A tryptophan on a short helix is the landmark of this site, with a glutamine beside it and proline-bearing loops nearby. It belongs to our target, a MaoC family dehydratase from Actinomycetota.

Target sequence: MATILNGPEAVRAAVGTEIGVSSWHTVTQDDIDRFAQVTGDDQWIHVDAERAAATPFGGTIAHGLFTLGLGPKFAYELFDLQGFAFGLNYGYDRVRFPAPLPVGSRVRMRALLARVEDVPGGIQLTVTQTFEREGHEKPVCVADFLMRLYSA

Starting minibinder: GVEIKFMDDFSEYEKRKARKLARELVDDAIDELDEENGEEGDYDVYAYISKRPYGLVNIFILIIDEDGEESYYEYTISLEDVLNQ

Co-folded model of the target and the binder:
Amino acid sequence: MATILNGPEAVRAAVGTEIGVSSWHTVTQDDIDRFAQVTGDDQWIHVDAERAAATPFGGTIAHGLFTLGLGPKFAYELFDLQGFAFGLNYGYDRVRFPAPLPVGSRVRMRALLARVEDVPGGIQLTVTQTFEREGHEKPVCVADFLMRLYSA
Amino acid sequence: GVEIKFMDDFSEYEKRKARKLARELVDDAIDELDEENGEEGDYDVYAYISKRPYGLVNIFILIIDEDGEESYYEYTISLEDVLNQ
């Protein structure tokens, strides 16, 4: 169920809150292979199941950037920003990949609205995205996502 | 314990140099984890050394703590720099 935030005042009022936690997504080798093909990052630990079988994972791991790239997919589950003319995916302040995400793992995203600040013509949101692997305490990705929302 | 594995063909000289570098990187990573945790931990460590195009060497380091939590580090270094240790 998506959280609806209608207009700048609703967004400001939600600062410091967890906007939501997504459903679980299963990481597949097919998706990792597609990401590797598109990006050219085809290192053995991502795409070579036979060589990766020798690791403690017993298989491959996803690229850190693959995990980060799931962010928009998860965000569509979490919040619906209304009352703005348009929004801009502005970037990130910080991204870290503290722990691996093995193939077959389930991953989800928590979204915390950490900060809202004024910019010309609108507001900028900092959303802290925490990507969690099922059964593990340490996140597989932490990112401070920057979104700009402009008034009509 | 620390386990170091070569995923591609390396000469014995290359292996000796790469092992030395990998051990230094492992020590640095463990120091960082101990600082974050505020205490010395007990870890199982796995390092995987492979070759990449353009004369590069890749070192993956996986560290597993007593609670089963995993930390992952990746380094890419020219073979020339590895050998000039």

All structures and outcomes here are computed, not measured, so every effect on binding is a model's prediction.

The binder meets the target with three strands and a loop. Each round edits the working design, meaning the best so far.

In round 1, does binding get better or worse with Phe60Thr, Leu62Phe and Glu69Gly?

Result: Most likely neither, by the model's estimate, so the working design stands. On strand 3, Thr60 trades packing against the target's Gln43, Trp44 and Ile45 for a hydrogen bond to Gln43. Phe62 extends beyond the target's Pro56 and Phe57 to Ile45, Thr55 and Ile61. On strand 4, Gly69 gives up hydrogen bonds to the target's backbone at Glu137 and Lys138. Gains and losses may cancel.

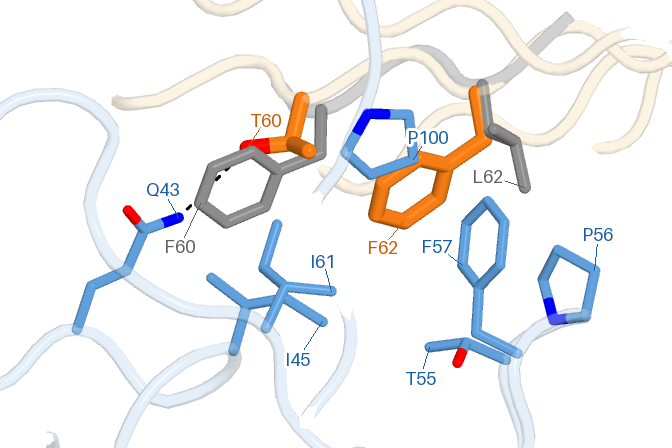
Leu62Phe and Phe60Thr near the target's Gln43, Ile45, Pro56 and Phe57, with old side chains gray, new ones orange and target residues blue. Only one of the repeated predictions is pictured each time, with dashes for its possible hydrogen bonds; a bond that most other predictions lack is treated as absent in the text.

Would Lys5Glu and Glu70Gln be worth keeping?

Result: Yes, predicted binding improves, and both enter the working design. On strand 4, Gln70 still rests on the target's Pro100, while a hydrogen bond replaces the salt bridge to Arg133. A neutral amide may be easier to bury there than a charge. On strand 1, position 5 loses only a glancing touch with the target's Ala54. Neither edit can claim the gain alone.

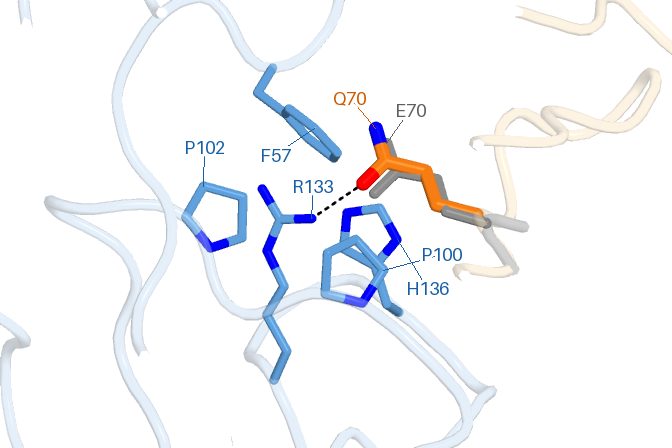
Glu70Gln beside the target's Phe57, Pro100 and Arg133.

Which binds more tightly, the working design or a variant with Tyr46Trp and Glu74Pro?

Result: Neither; they look equivalent in the model, and the edits are left behind. On strand 2, Trp46 lies against the target's Pro56 as tyrosine did, so the larger ring finds no new partner. Pro74 drops a hydrogen bond to the target's Gln43, while the binder's Ser50 picks one up with Trp44.

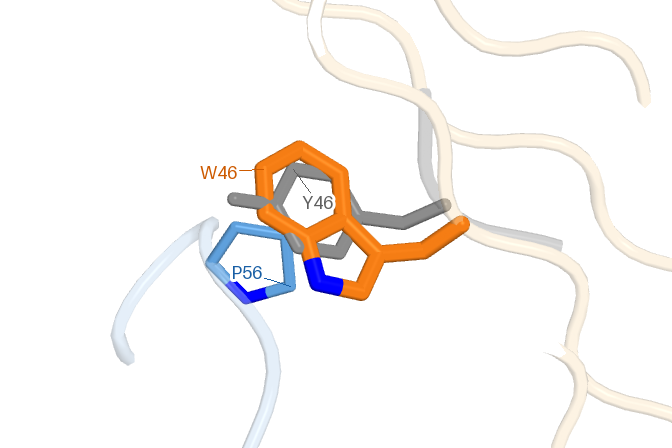
Tyr46Trp next to the target's Pro56.

How does the binder fare with Ser50Asp and Glu69Asp?

Result: It is predicted to bind more weakly. Asp69 keeps the charge but loses glutamate's packing on the target's His136 and Glu137, along with the bonds to that loop's backbone. Being one carbon shorter, it probably cannot reach. Asp50, on strand 2, merely brushes the target's Gln43 and Trp44, and the binder's Gln70 lets go of Arg133.

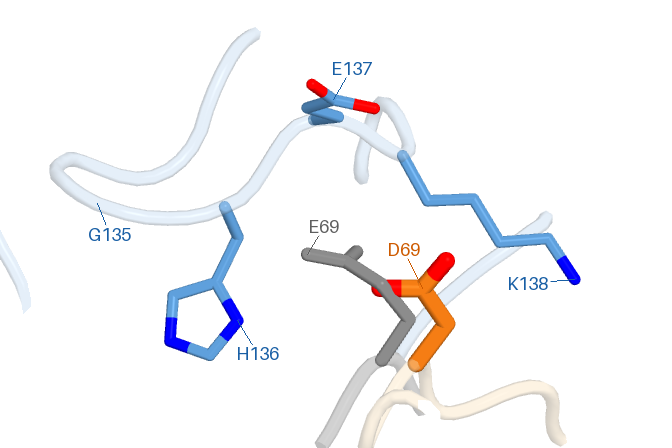
Glu69Asp by the target's His136, Glu137 and Lys138.

Do Met7Trp and Gln70Val affect binding?

Result: They seem to: predicted binding weakens sharply, and the model cannot place the binder with confidence. The binder's loop residue Met7 normally nestles against the target's Trp44 and Arg51, where a rigid, bulky ring may not fit. Valine cannot make Gln70's hydrogen bond to the target's Arg133. Either could be responsible.

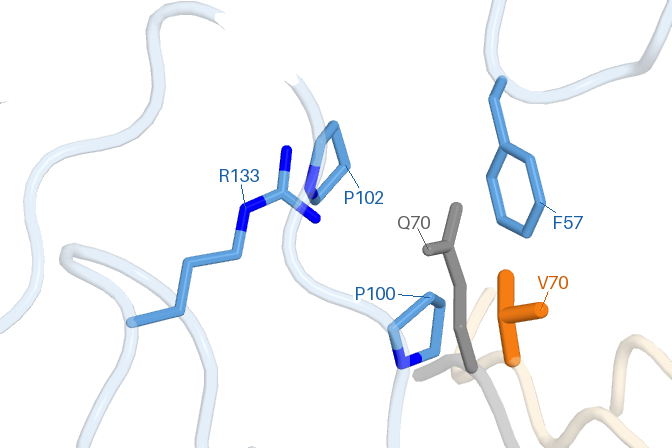
Gln70Val near the target's Pro100 and Arg133.

Glu69Asp with Gln70Asn: keep or toss?

Result: Toss; computed binding worsens. Each side chain keeps its chemistry and loses a carbon. Asp69 slips off the target's His136–Lys138 loop, and Asn70 still touches Pro100 but no longer bonds to Arg133. Length appears to matter on this stretch of strand 4.

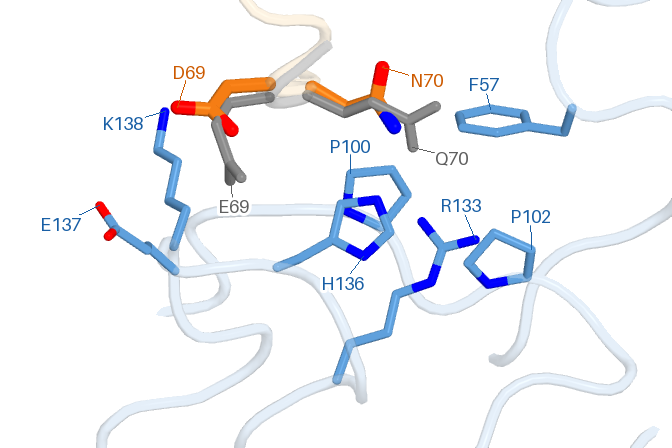
Gln70Asn and Glu69Asp facing the target's Pro100, Arg133 and Glu137.

Does binding get better or worse with Ser50Ala, Glu69Leu and Gln70Met?

Result: Much worse, the model predicts. Met70 adds the target's Phe57 to its packing on Pro100 but gives up the bond to Arg133. Leu69 has no polar tip for the target's backbone and loses steady contact. Ala50 only grazes the target's Trp44, as serine did. Extra hydrophobic contact seems a poor exchange for those hydrogen bonds.

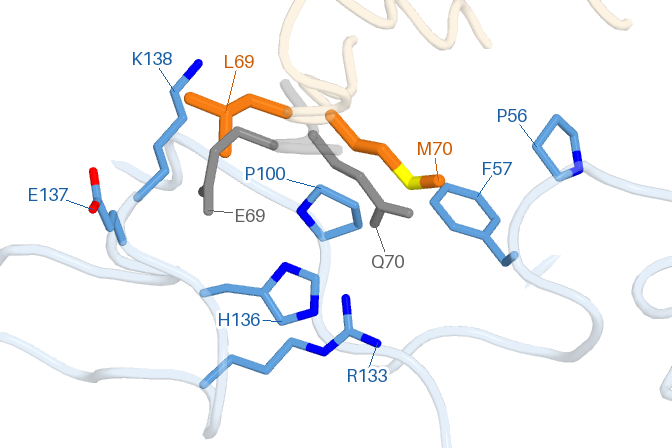
Gln70Met and Glu69Leu near the target's Phe57, Pro100, Arg133 and Glu137.

Would Met7Ser and Arg52Leu be worth adopting?

Result: No, predicted binding declines steeply, and no reliable complex emerges. Serine is probably too small to cover the target's Trp44 and Arg51 as Met7 does. Arg52, on strand 2, lies against the target's Gln43 near Asp41 and Asp42, an acidic patch that should suit arginine better than leucine.

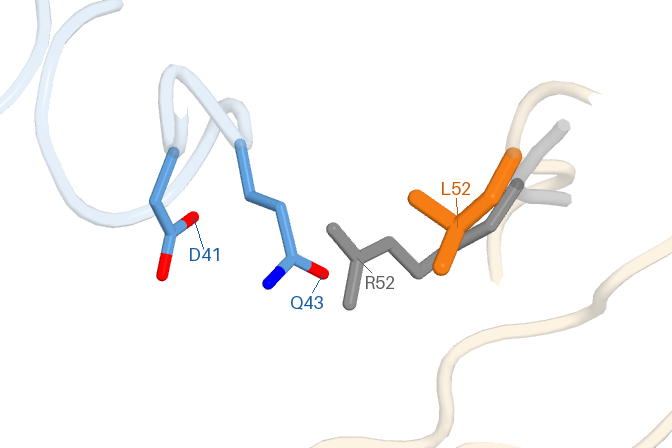
Arg52Leu beside the target's Asp41 and Gln43.

Which binds more tightly, the working design or a variant with Glu69Trp and Gln70Val?

Result: The working design, by a wide predicted margin; the variant's placement is uncertain. The edits remove the polar tips that bond to the target's Arg133 and to its backbone at Glu137 and Lys138. Both variants carrying Val70 behave this way, though each has a second edit that could be to blame.

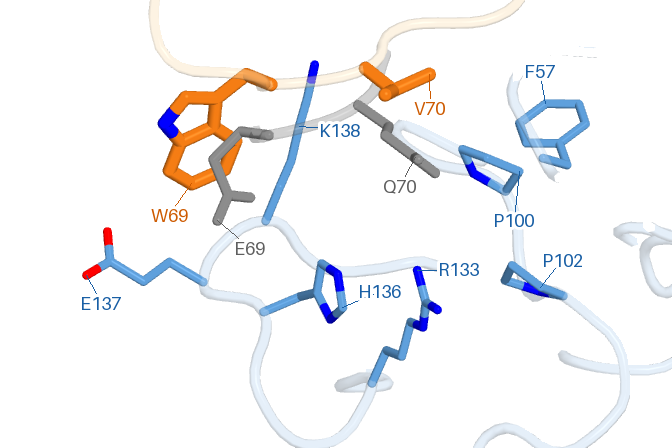
Gln70Val and Glu69Trp by the target's Pro100, Arg133, Glu137 and Lys138.

How does the binder fare with Asn58Ser and Phe60Tyr?

Result: It is expected to bind more tightly, and both edits join the working design. Tyr60 keeps a ring against the target's Ile45, leaves Trp44 and gains a hydrogen bond to Gln43, a plausible use for its hydroxyl. Its strand 3 neighbour, position 58, only skims that glutamine before and after. The binder's Ser50 also bonds to the target's Trp44 and Leu62 reaches Pro100, so the benefit may be distributed.

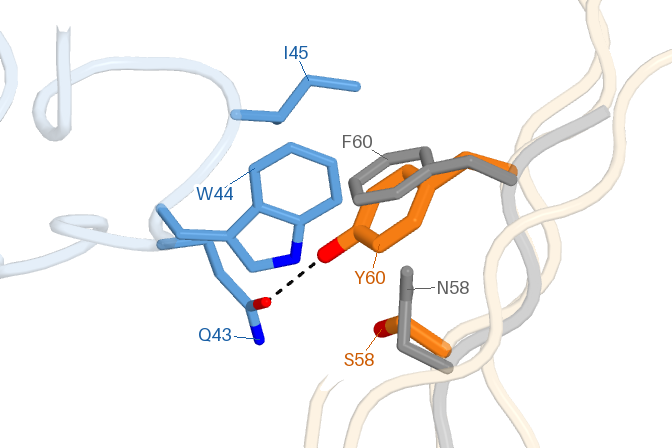
Phe60Tyr and Asn58Ser next to the target's Gln43, Trp44 and Ile45.

Do Tyr60Arg and Glu69Ala affect binding?

Result: Apparently so: modelled binding weakens. Arg60 preserves both the bond to the target's Gln43 and the packing on Ile45. Ala69, however, loses hold of the target's His136–Lys138 loop, and the binder's Gln70 loses Arg133. The contacts point toward strand 4, although arginine is not tested alone.

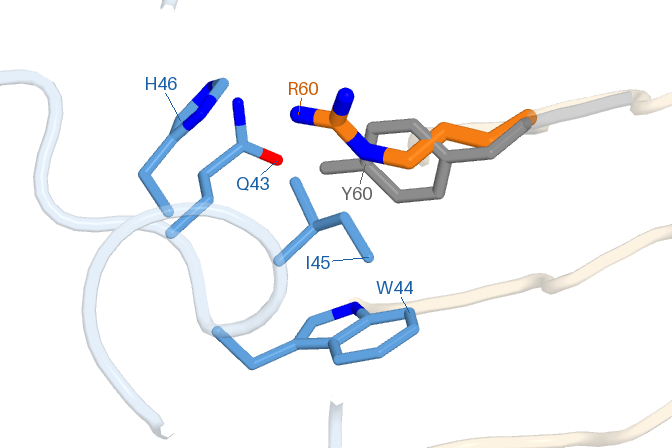
Tyr60Arg near the target's Gln43, Trp44 and Ile45.

Tyr48Asp with Ile64Val: keep or toss?

Result: Toss; predicted binding is far worse, with no dependable arrangement of the two proteins. Tyr48, on strand 2, spreads across the target's Trp44, Thr55 and Pro56. Aspartate would put a small charged group against that largely nonpolar surface. Ile64, on strand 3, hardly meets the target's Pro56, making the lost ring the likelier cause.

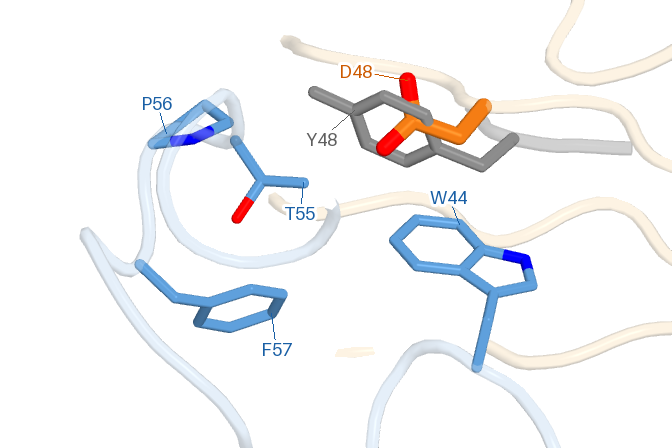
Tyr48Asp among the target's Trp44, Thr55, Pro56 and Phe57.

Does binding get better or worse with Ser50Phe and Glu69Ser?

Result: Far worse, going by the prediction. Phe50 swaps a hydrogen bond to the target's Trp44 for packing on Gln43 and Trp44. The binder's Tyr60 loses its bond to Gln43, perhaps through crowding. Ser69 retains only a faint touch on the target's Lys138, and the bond from Gln70 to Arg133 disappears too.

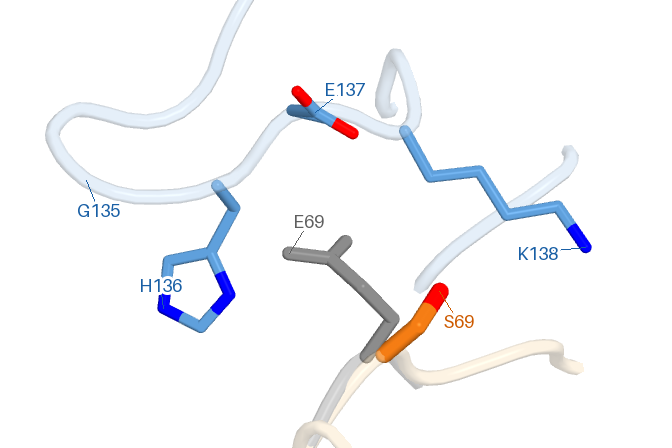
Glu69Ser by the target's His136, Glu137 and Lys138.

Would Arg52Gly, Leu62Gln and Glu69Ile be worth keeping?

Result: No, computed binding falls heavily, and the model settles on no convincing complex. Glycine removes the side chain lying on the target's Gln43. Glutamine brings a polar group to Leu62's seat among the target's Pro56, Phe57 and Pro100. Isoleucine cannot replace Glu69's hydrogen bonds. With three regions disturbed, the blame cannot be divided.

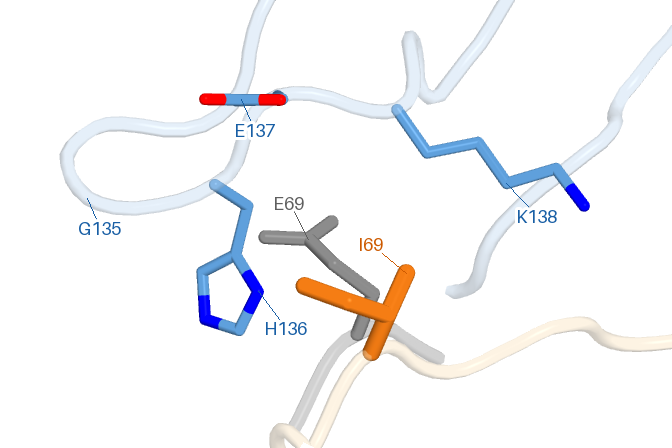
Glu69Ile near the target's His136, Glu137 and Lys138, with the variant laid onto the earlier design's pose.

Which binds more tightly, the working design or a variant with Met7Lys, Glu69Asp and Tyr72Trp?

Result: The working design, according to the model. Lys7 still lies on the target's Trp44 and hydrogen-bonds with Arg51. On strand 4, Trp72 keeps tyrosine's packing on the target's Phe57, Ile61, Ala99 and Pro100 and its backbone bond to Pro98, and adds Ile45. But Asp69 scarcely reaches the target's Glu137, and the binder's Leu62 leaves Pro100. These losses may outweigh the added packing.

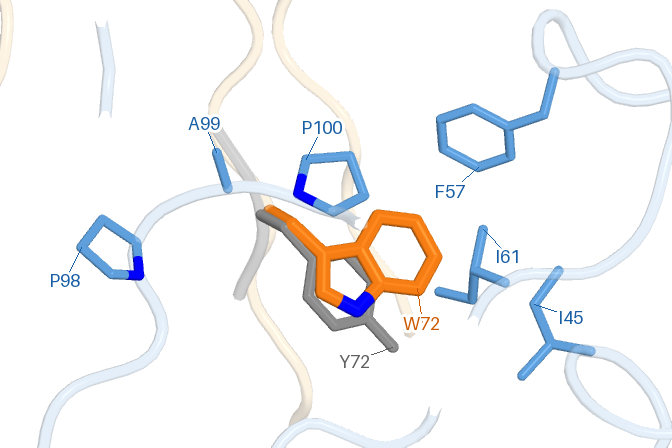
Tyr72Trp among the target's Ile45, Phe57, Ile61 and Pro100.

How does the binder fare with Leu62Gln and Glu69Asp?

Result: It is predicted to bind far more weakly, and its position becomes uncertain. Other variants with Asp69 lose less and still dock, which casts suspicion on Gln62. An amide among the target's Pro56, Phe57 and Pro100 would probably shed water without finding hydrogen-bond partners.

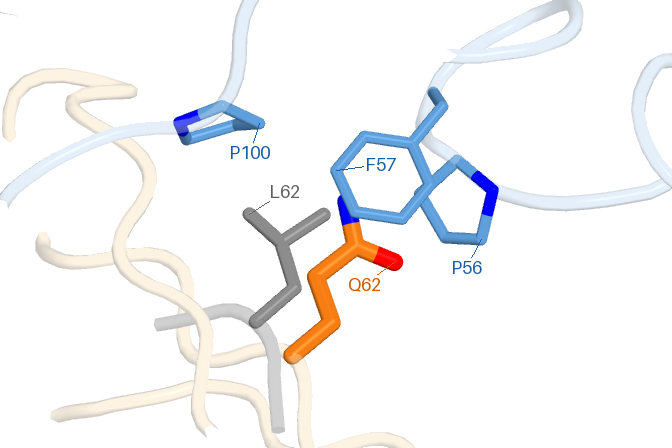
Leu62Gln against the target's Pro56, Phe57 and Pro100.

Do Glu24Lys, Ser58Asn and Tyr60Asn affect binding?

Result: They seem to: predicted binding improves, and all three are carried forward. Asn60 gives up the target's Ile45 but keeps the bond to Gln43, and the restored Asn58 now bonds to Gln43 too, as does the binder's Glu74. Amides both donate and accept hydrogen bonds, which suits a glutamine partner. The binder's Arg52 regains a salt bridge to the target's Asp42, while Ser50 loses its bond to Trp44. Position 24, on helix 1, has no steady target contact either way, so contacts cannot explain any part it plays.

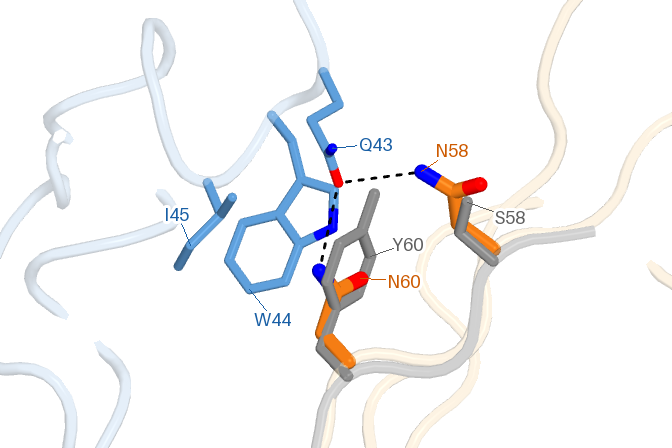
Tyr60Asn and Ser58Asn beside the target's Gln43, Trp44 and Ile45.

This is the best design overall, with a confidently modelled interface and predicted binding far better than at the start. Its net edits are Lys5Glu, Glu24Lys, Phe60Asn and Glu70Gln.

Final sequence: GVEIEFMDDFSEYEKRKARKLARKLVDDAIDELDEENGEEGDYDVYAYISKRPYGLVNINILIIDEDGEQSYYEYTISLEDVLNQ

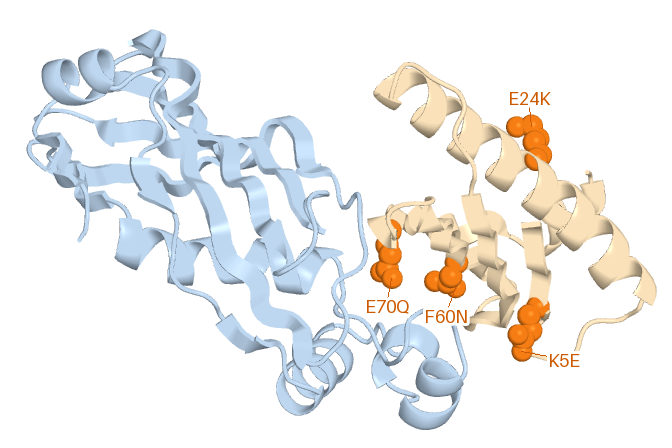
The whole final complex, with the target pale blue, the binder pale orange and side chains that differ from the start as orange spheres.

So what does this target want? Because the edits come in groups, the lessons are inferences. The predictions favor a nonpolar centre: Met7 and Tyr48 on the target's Trp44, an aromatic ring at binder position 46 on Pro56, and Leu62 and Tyr72 around Phe57 and Pro100. Larger rings at binder positions 46, 62 and 72 bring no evident net gain.

Around that centre, they favor polar side chains of the right length. Asn58 and Asn60 meet the target's Gln43, Arg52 pairs with Asp42, Gln70 reaches Arg133, and Glu69 bonds to the backbone of Glu137 and Lys138. Every variant that replaces Glu69 is predicted to bind worse, except the one that combines glycine there with Thr60 and Phe62.

The predictions argue against shortening the side chains at binder positions 69 and 70 or making them hydrophobic, against bulk at 50 and against removing Arg52. They also disfavor serine or tryptophan at 7, and a charge or amide where Tyr48 and Leu62 cover the target's nonpolar surface.